User: Which surface of this YdhG-like domain-containing protein from Bacteroidota does the nanobody cover?

Target: MKPAENYILQQPEPYKTILLQLQVLIENTFQEIELKYKYRIPFYYYKGKPFCYLNASHKRQFVDVGIVKGGEIQIHKECLVTEKRKKMASLRYKTIEDIKAEILIEVLKNAASFY

Starting nanobody: QVQLVESGGGLVQPGGSLRLSCAASGFNFSEYSMNWVRQPPGKGLEWVSGISGIIDDTTYADSVEGRFTIIRDNDKKMVYLQMTSLKTEDTAVYYCAKDKRPGFDDGYDIDDLESEGQGTQVTVSS

Expert: It covers a hydrophobic patch around target Tyr39, Phe43, Tyr53 and Met88, and a positively charged loop from Lys84 to Lys87. All structures and binding effects here are computed rather than measured. Numbering is sequential, without an antibody scheme. Each mutant is compared with the reference, the best design so far.

User: Binder Ile55 and Asp57 both touch target Lys87 and Met88. Does the Ile55Met, Asp57Leu mutant bind more tightly than the reference?

Expert: No, it is predicted to bind less tightly. No reliable pose emerges. Leucine cannot replace aspartate's hydrogen bonds to the target backbone, though either change could be responsible.

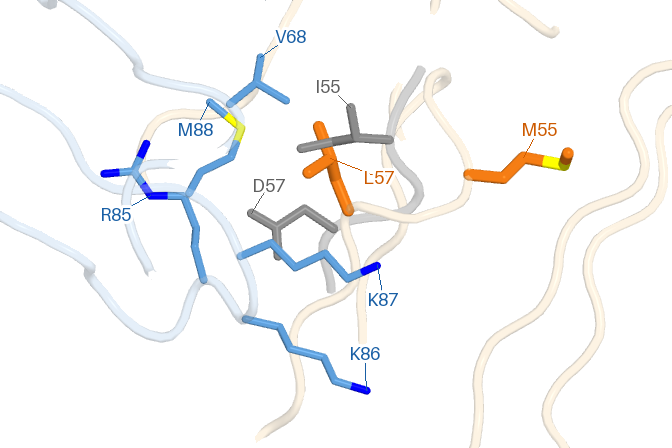
Ile55Met and Asp57Leu near target Val68 and Arg85 to Met88, with old side chains gray, new ones orange and target residues blue. Each close-up shows one of several predicted models, with close polar atoms joined by dashes; some don't hold up in repeat predictions, and the text doesn't count them.

User: Binder Ile54 rests against target Tyr39 and Phe43, while Asp57 holds the basic loop. Tell me what Ile54Trp with Asp57Gln does to affinity.

Expert: It lowers predicted affinity, and the binder's placement becomes uncertain. Both replacements are larger and may fit poorly.

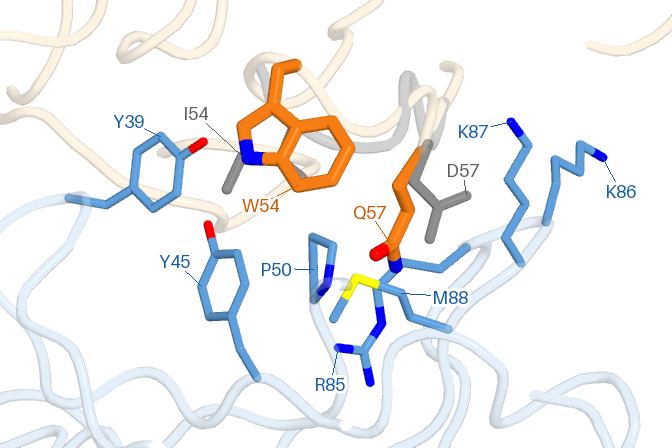
Ile54Trp and Asp57Gln, overlaid on the reference pose, near target Tyr39 and Arg85 to Met88.

User: Binder Pro102 touches target Arg40. What happens if we pair Pro102Phe with Ile54Trp at the aromatic patch?

Expert: Modelled binding gets weaker. Two bulky rings may crowd the interface, but there is no dependable structure to check.

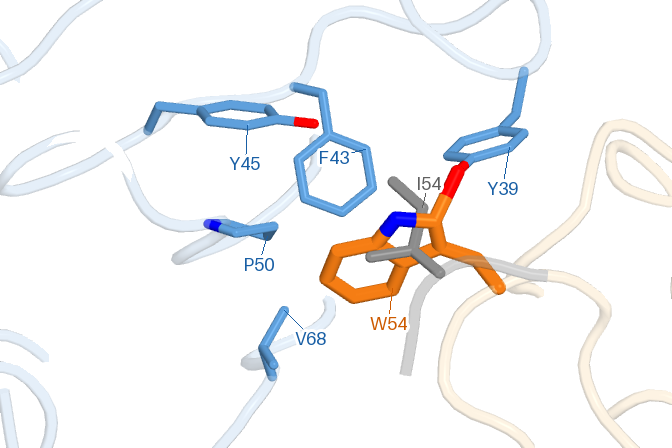
Ile54Trp near target Tyr39, Phe43 and Tyr45.

User: Binder Tyr32 has no lasting target contact. Does Tyr32Phe bind more tightly?

Expert: No, about as tightly in the predictions, so the reference stays. Phenylalanine makes no lasting contact either, suggesting the hydroxyl matters little.

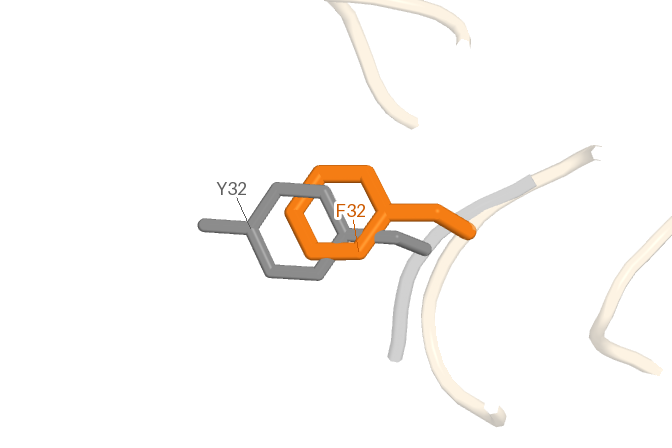
Tyr32Phe, with no target residue close enough to draw.

User: Binder Glu31 grazes target Tyr39. What does Glu31Lys do to affinity?

Expert: It lowers computed affinity. The pose is unresolved, but a positive charge plausibly suits this basic surface poorly.

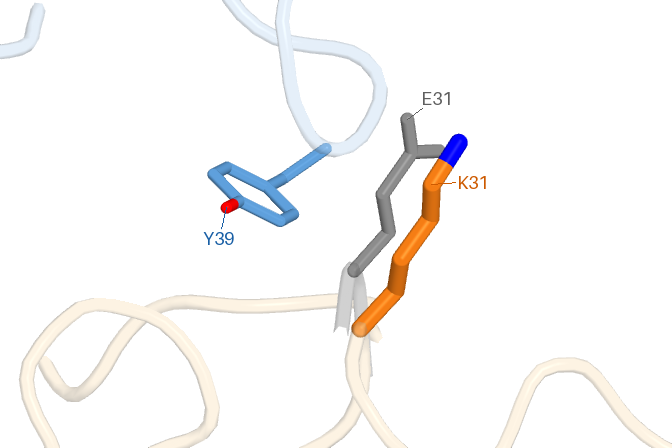
Glu31Lys beside target Tyr39.

User: Binder Ile55 lies against target Val68, Lys87 and Met88. What happens with Ile55Glu?

Expert: Predicted binding improves greatly, and this becomes the reference. Glutamate keeps the Val68 contact and the backbone hydrogen bond to Lys87. Binder Ile54 now reaches target Met88, and binder Tyr108 hydrogen-bonds to target Glu83's backbone. The negative charge may complement the basic loop, although Glu55 shows no salt bridge.

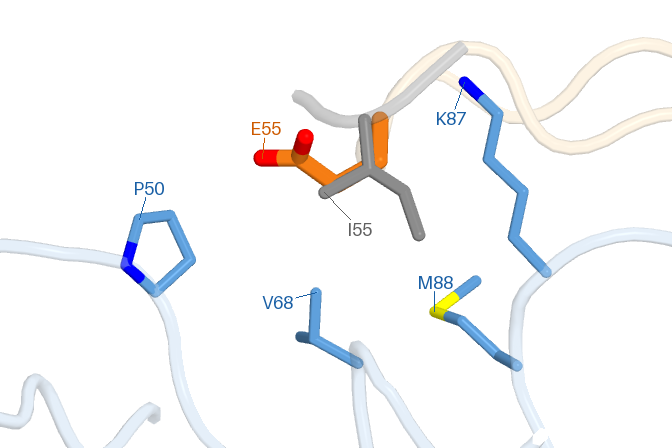
Ile55Glu among target Pro50, Val68, Lys87 and Met88.

User: Binder Asp57 hydrogen-bonds to the target backbone from Lys86 to Met88, while binder Asp106 sits near the like-charged target Glu83. Does Asp57Tyr with Asp106Thr bind more tightly?

Expert: No, far less tightly, by prediction. The binder shifts, and Tyr57 hydrogen-bonds to target Arg85 but loses those backbone bonds. That loss probably outweighs any repulsion relieved by Thr106.

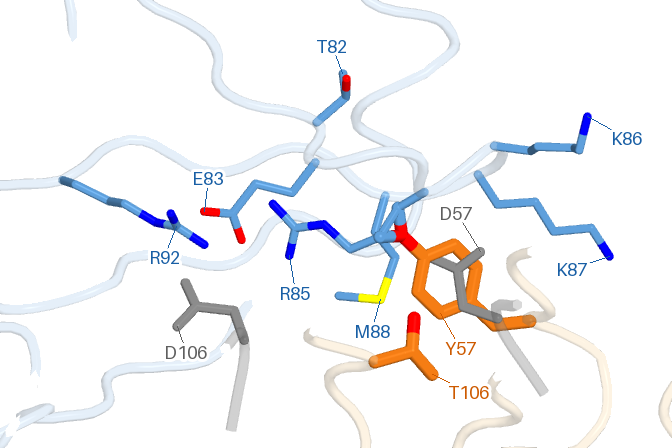
Asp57Tyr and Asp106Thr near target Glu83 and Arg85 to Met88.

User: For those same aspartates, by the loop backbone and target Glu83, tell me what Asp57Gln with Asp106Glu does to affinity.

Expert: It lowers predicted affinity sharply, leaving no trustworthy pose. Glutamine may lack the charge and short reach that suit the loop, though its effect isn't isolated.

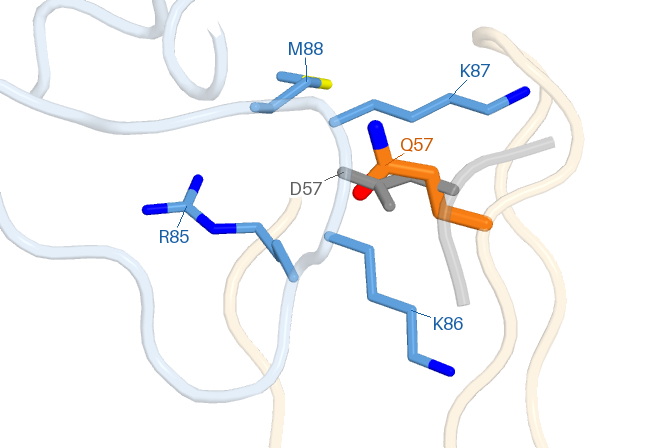
Asp57Gln beside target Arg85 to Met88.

User: Binder Gly53 makes a backbone hydrogen bond to target Tyr39, and binder Phe104 contacts target Tyr53 and Arg85. What happens with Gly53Ala and Phe104Pro?

Expert: Modelled binding improves, so both join Glu55 in the reference. Ala53 rests on target Tyr39, and Pro104 on target Ile41 and Tyr53. Compact nonpolar groups may fit snugly here, but neither change can be credited alone.

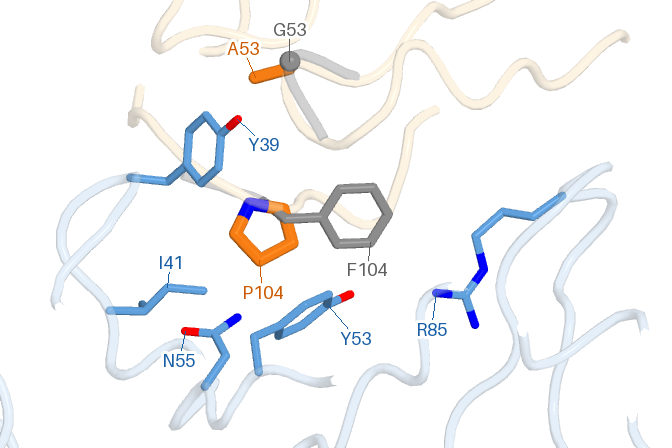
Gly53Ala and Phe104Pro near target Tyr39, Ile41 and Tyr53.

User: With binder Ala53 against target Tyr39, does Ala53Ile bind more tightly?

Expert: No, it is expected to bind less tightly. Isoleucine still touches Tyr39, and binder Glu31 gains a salt bridge to target Arg40, so the contacts don't explain the decline. The branched side chain may be too bulky.

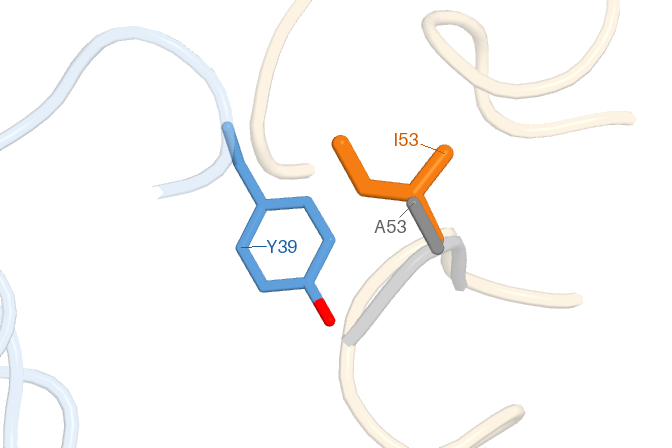
Ala53Ile beside target Tyr39.

User: Binder Ser30 skims target Tyr39, and binder Thr58 shares a backbone-to-backbone hydrogen bond with target Lys86. What does Ser30Gly with Thr58Ile do to affinity?

Expert: It lowers computed affinity greatly. Gly30 still skims Tyr39, but Ile58 loses the hydrogen bond and only brushes the loop. Disturbed backbone pairing is a plausible cause, though glycine's flexibility could contribute.

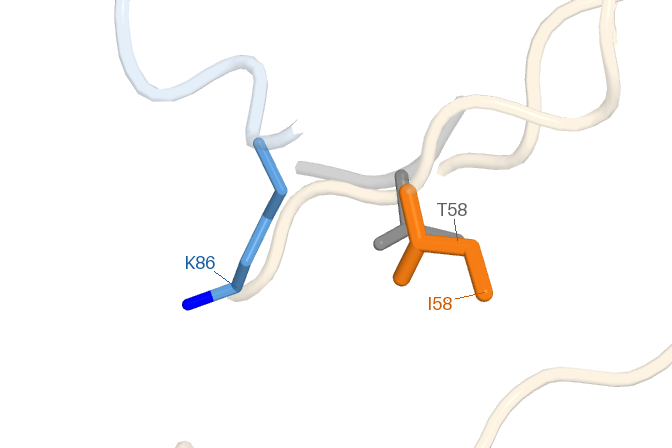
Thr58Ile beside target Lys86.

User: Binder Glu55 contacts target Val68 and Lys87. What happens if we go with Glu55Gly?

Expert: Predicted binding gets much weaker. Glycine keeps no stable contact, binder Ile54 loses target Tyr53 and Met88, and binder Thr58 loses its backbone bond. New contacts elsewhere don't compensate, suggesting that glutamate helps seat this whole binder segment.

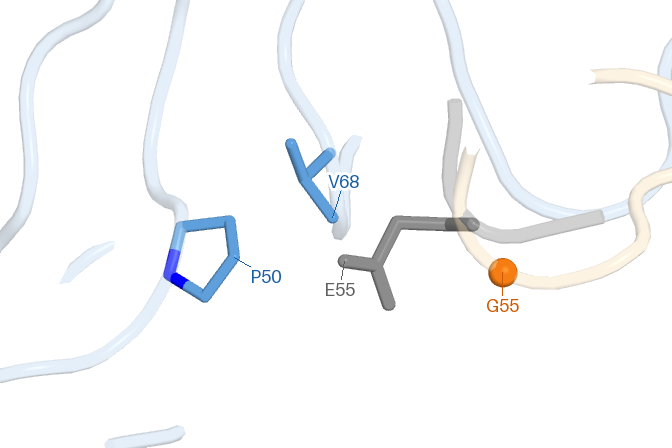
Glu55Gly near target Pro50 and Val68.

User: Binder Asp106 now only grazes target Arg60. Does Asp106Gln bind more tightly?

Expert: No, modelled binding is about the same, and the reference keeps aspartate. Glutamine also just grazes Arg60. This tolerance hints that position 57 drove the losses when both aspartates changed, although the replacements at 106 differ.

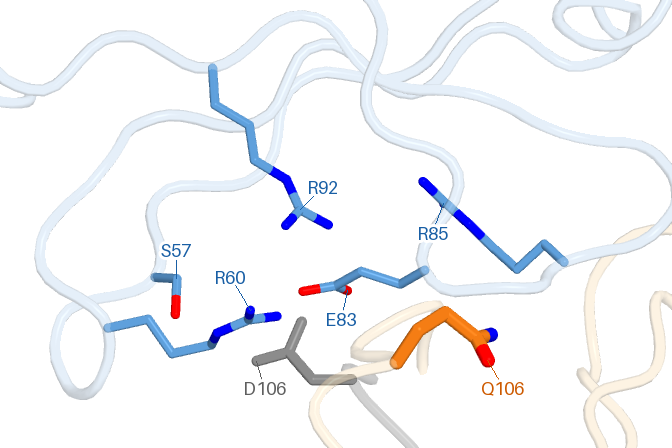
Asp106Gln near target Arg60, Glu83 and Arg85.

User: Binder Ile54 nestles among target Tyr39, Phe43, Tyr53 and Met88. Tell me what Ile54Met does to affinity.

Expert: It lowers predicted affinity steeply. Methionine touches the same residues, so the contacts offer no explanation. Isoleucine's stiffer, branched shape may fill the site better.

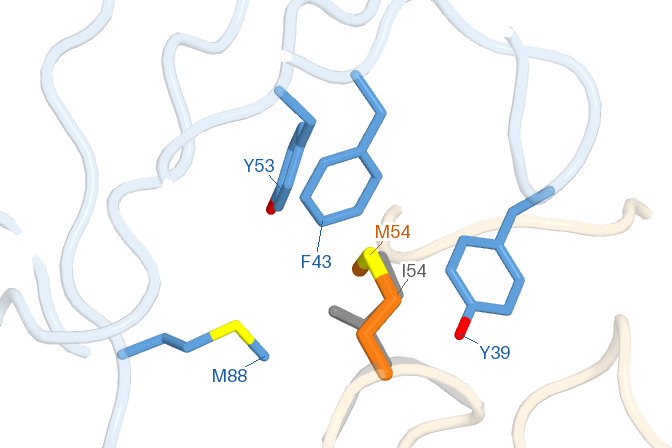
Ile54Met among target Tyr39, Phe43, Tyr53 and Met88.

User: Binder Ser30 lightly touches target Tyr39, and binder Asp112 forms a salt bridge with target Lys59. What happens with Ser30Tyr and Asp112Tyr?

Expert: Computed binding gets much weaker. Tyr30 remains peripheral, while Tyr112 leans on Lys59 without pairing charges. The lost salt bridge is a likely cause, but position 30 cannot be excluded.

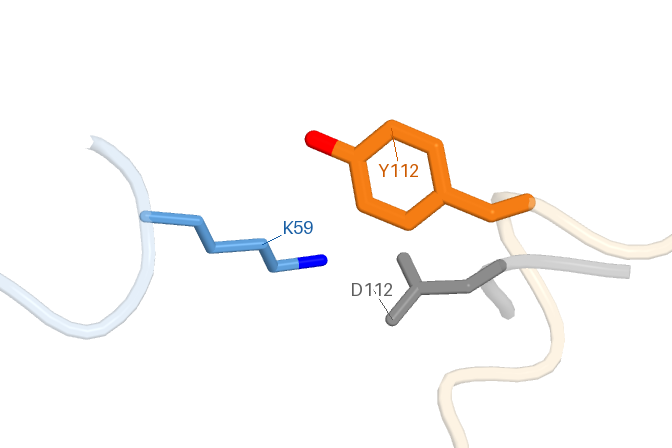
Asp112Tyr beside target Lys59.

User: Which design ranks highest overall?

Expert: The mutant carrying Gly53Ala, Ile55Glu and Phe104Pro, which has a confidently modelled interface and is predicted to bind far better than the start.

Its sequence: QVQLVESGGGLVQPGGSLRLSCAASGFNFSEYSMNWVRQPPGKGLEWVSGISAIEDDTTYADSVEGRFTIIRDNDKKMVYLQMTSLKTEDTAVYYCAKDKRPGPDDGYDIDDLESEGQGTQVTVSS

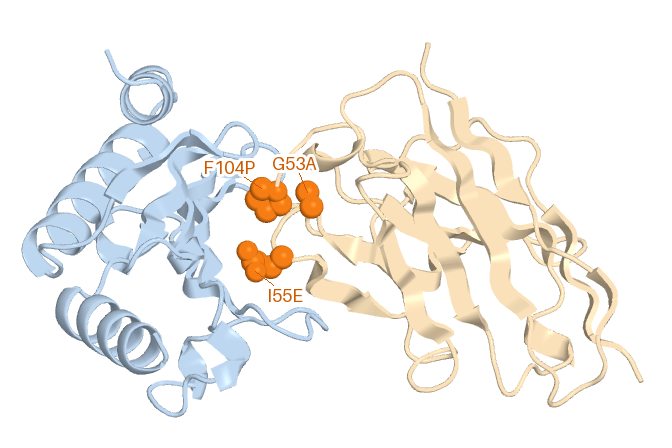
The whole complex, with the target pale blue, the binder pale orange, and Gly53Ala, Ile55Glu and Phe104Pro as orange spheres.

User: What does this target want from a binder?

Expert: The predictions favor acidic side chains facing its basic surface. Binder Glu55 has the clearest support, and Asp57 grips the loop backbone, helped by Thr58's backbone bond. Binder Asp62 and Glu65 pair with target Lys84 and Lys86, and binder Asp109 and Asp112 with target Lys59, though none of these bridges is tested alone.

At the hydrophobic patch, they favor compact nonpolar binder residues: Ile54 above all, with Ala53 and Pro104 as a pair. Binder positions 32 and 106 tolerate mild changes. The predictions argue against lysine at 31, extra bulk at 53, methionine or tryptophan at 54, glycine at 55, and changes that give up the hydrogen bonds to the target's loop backbone.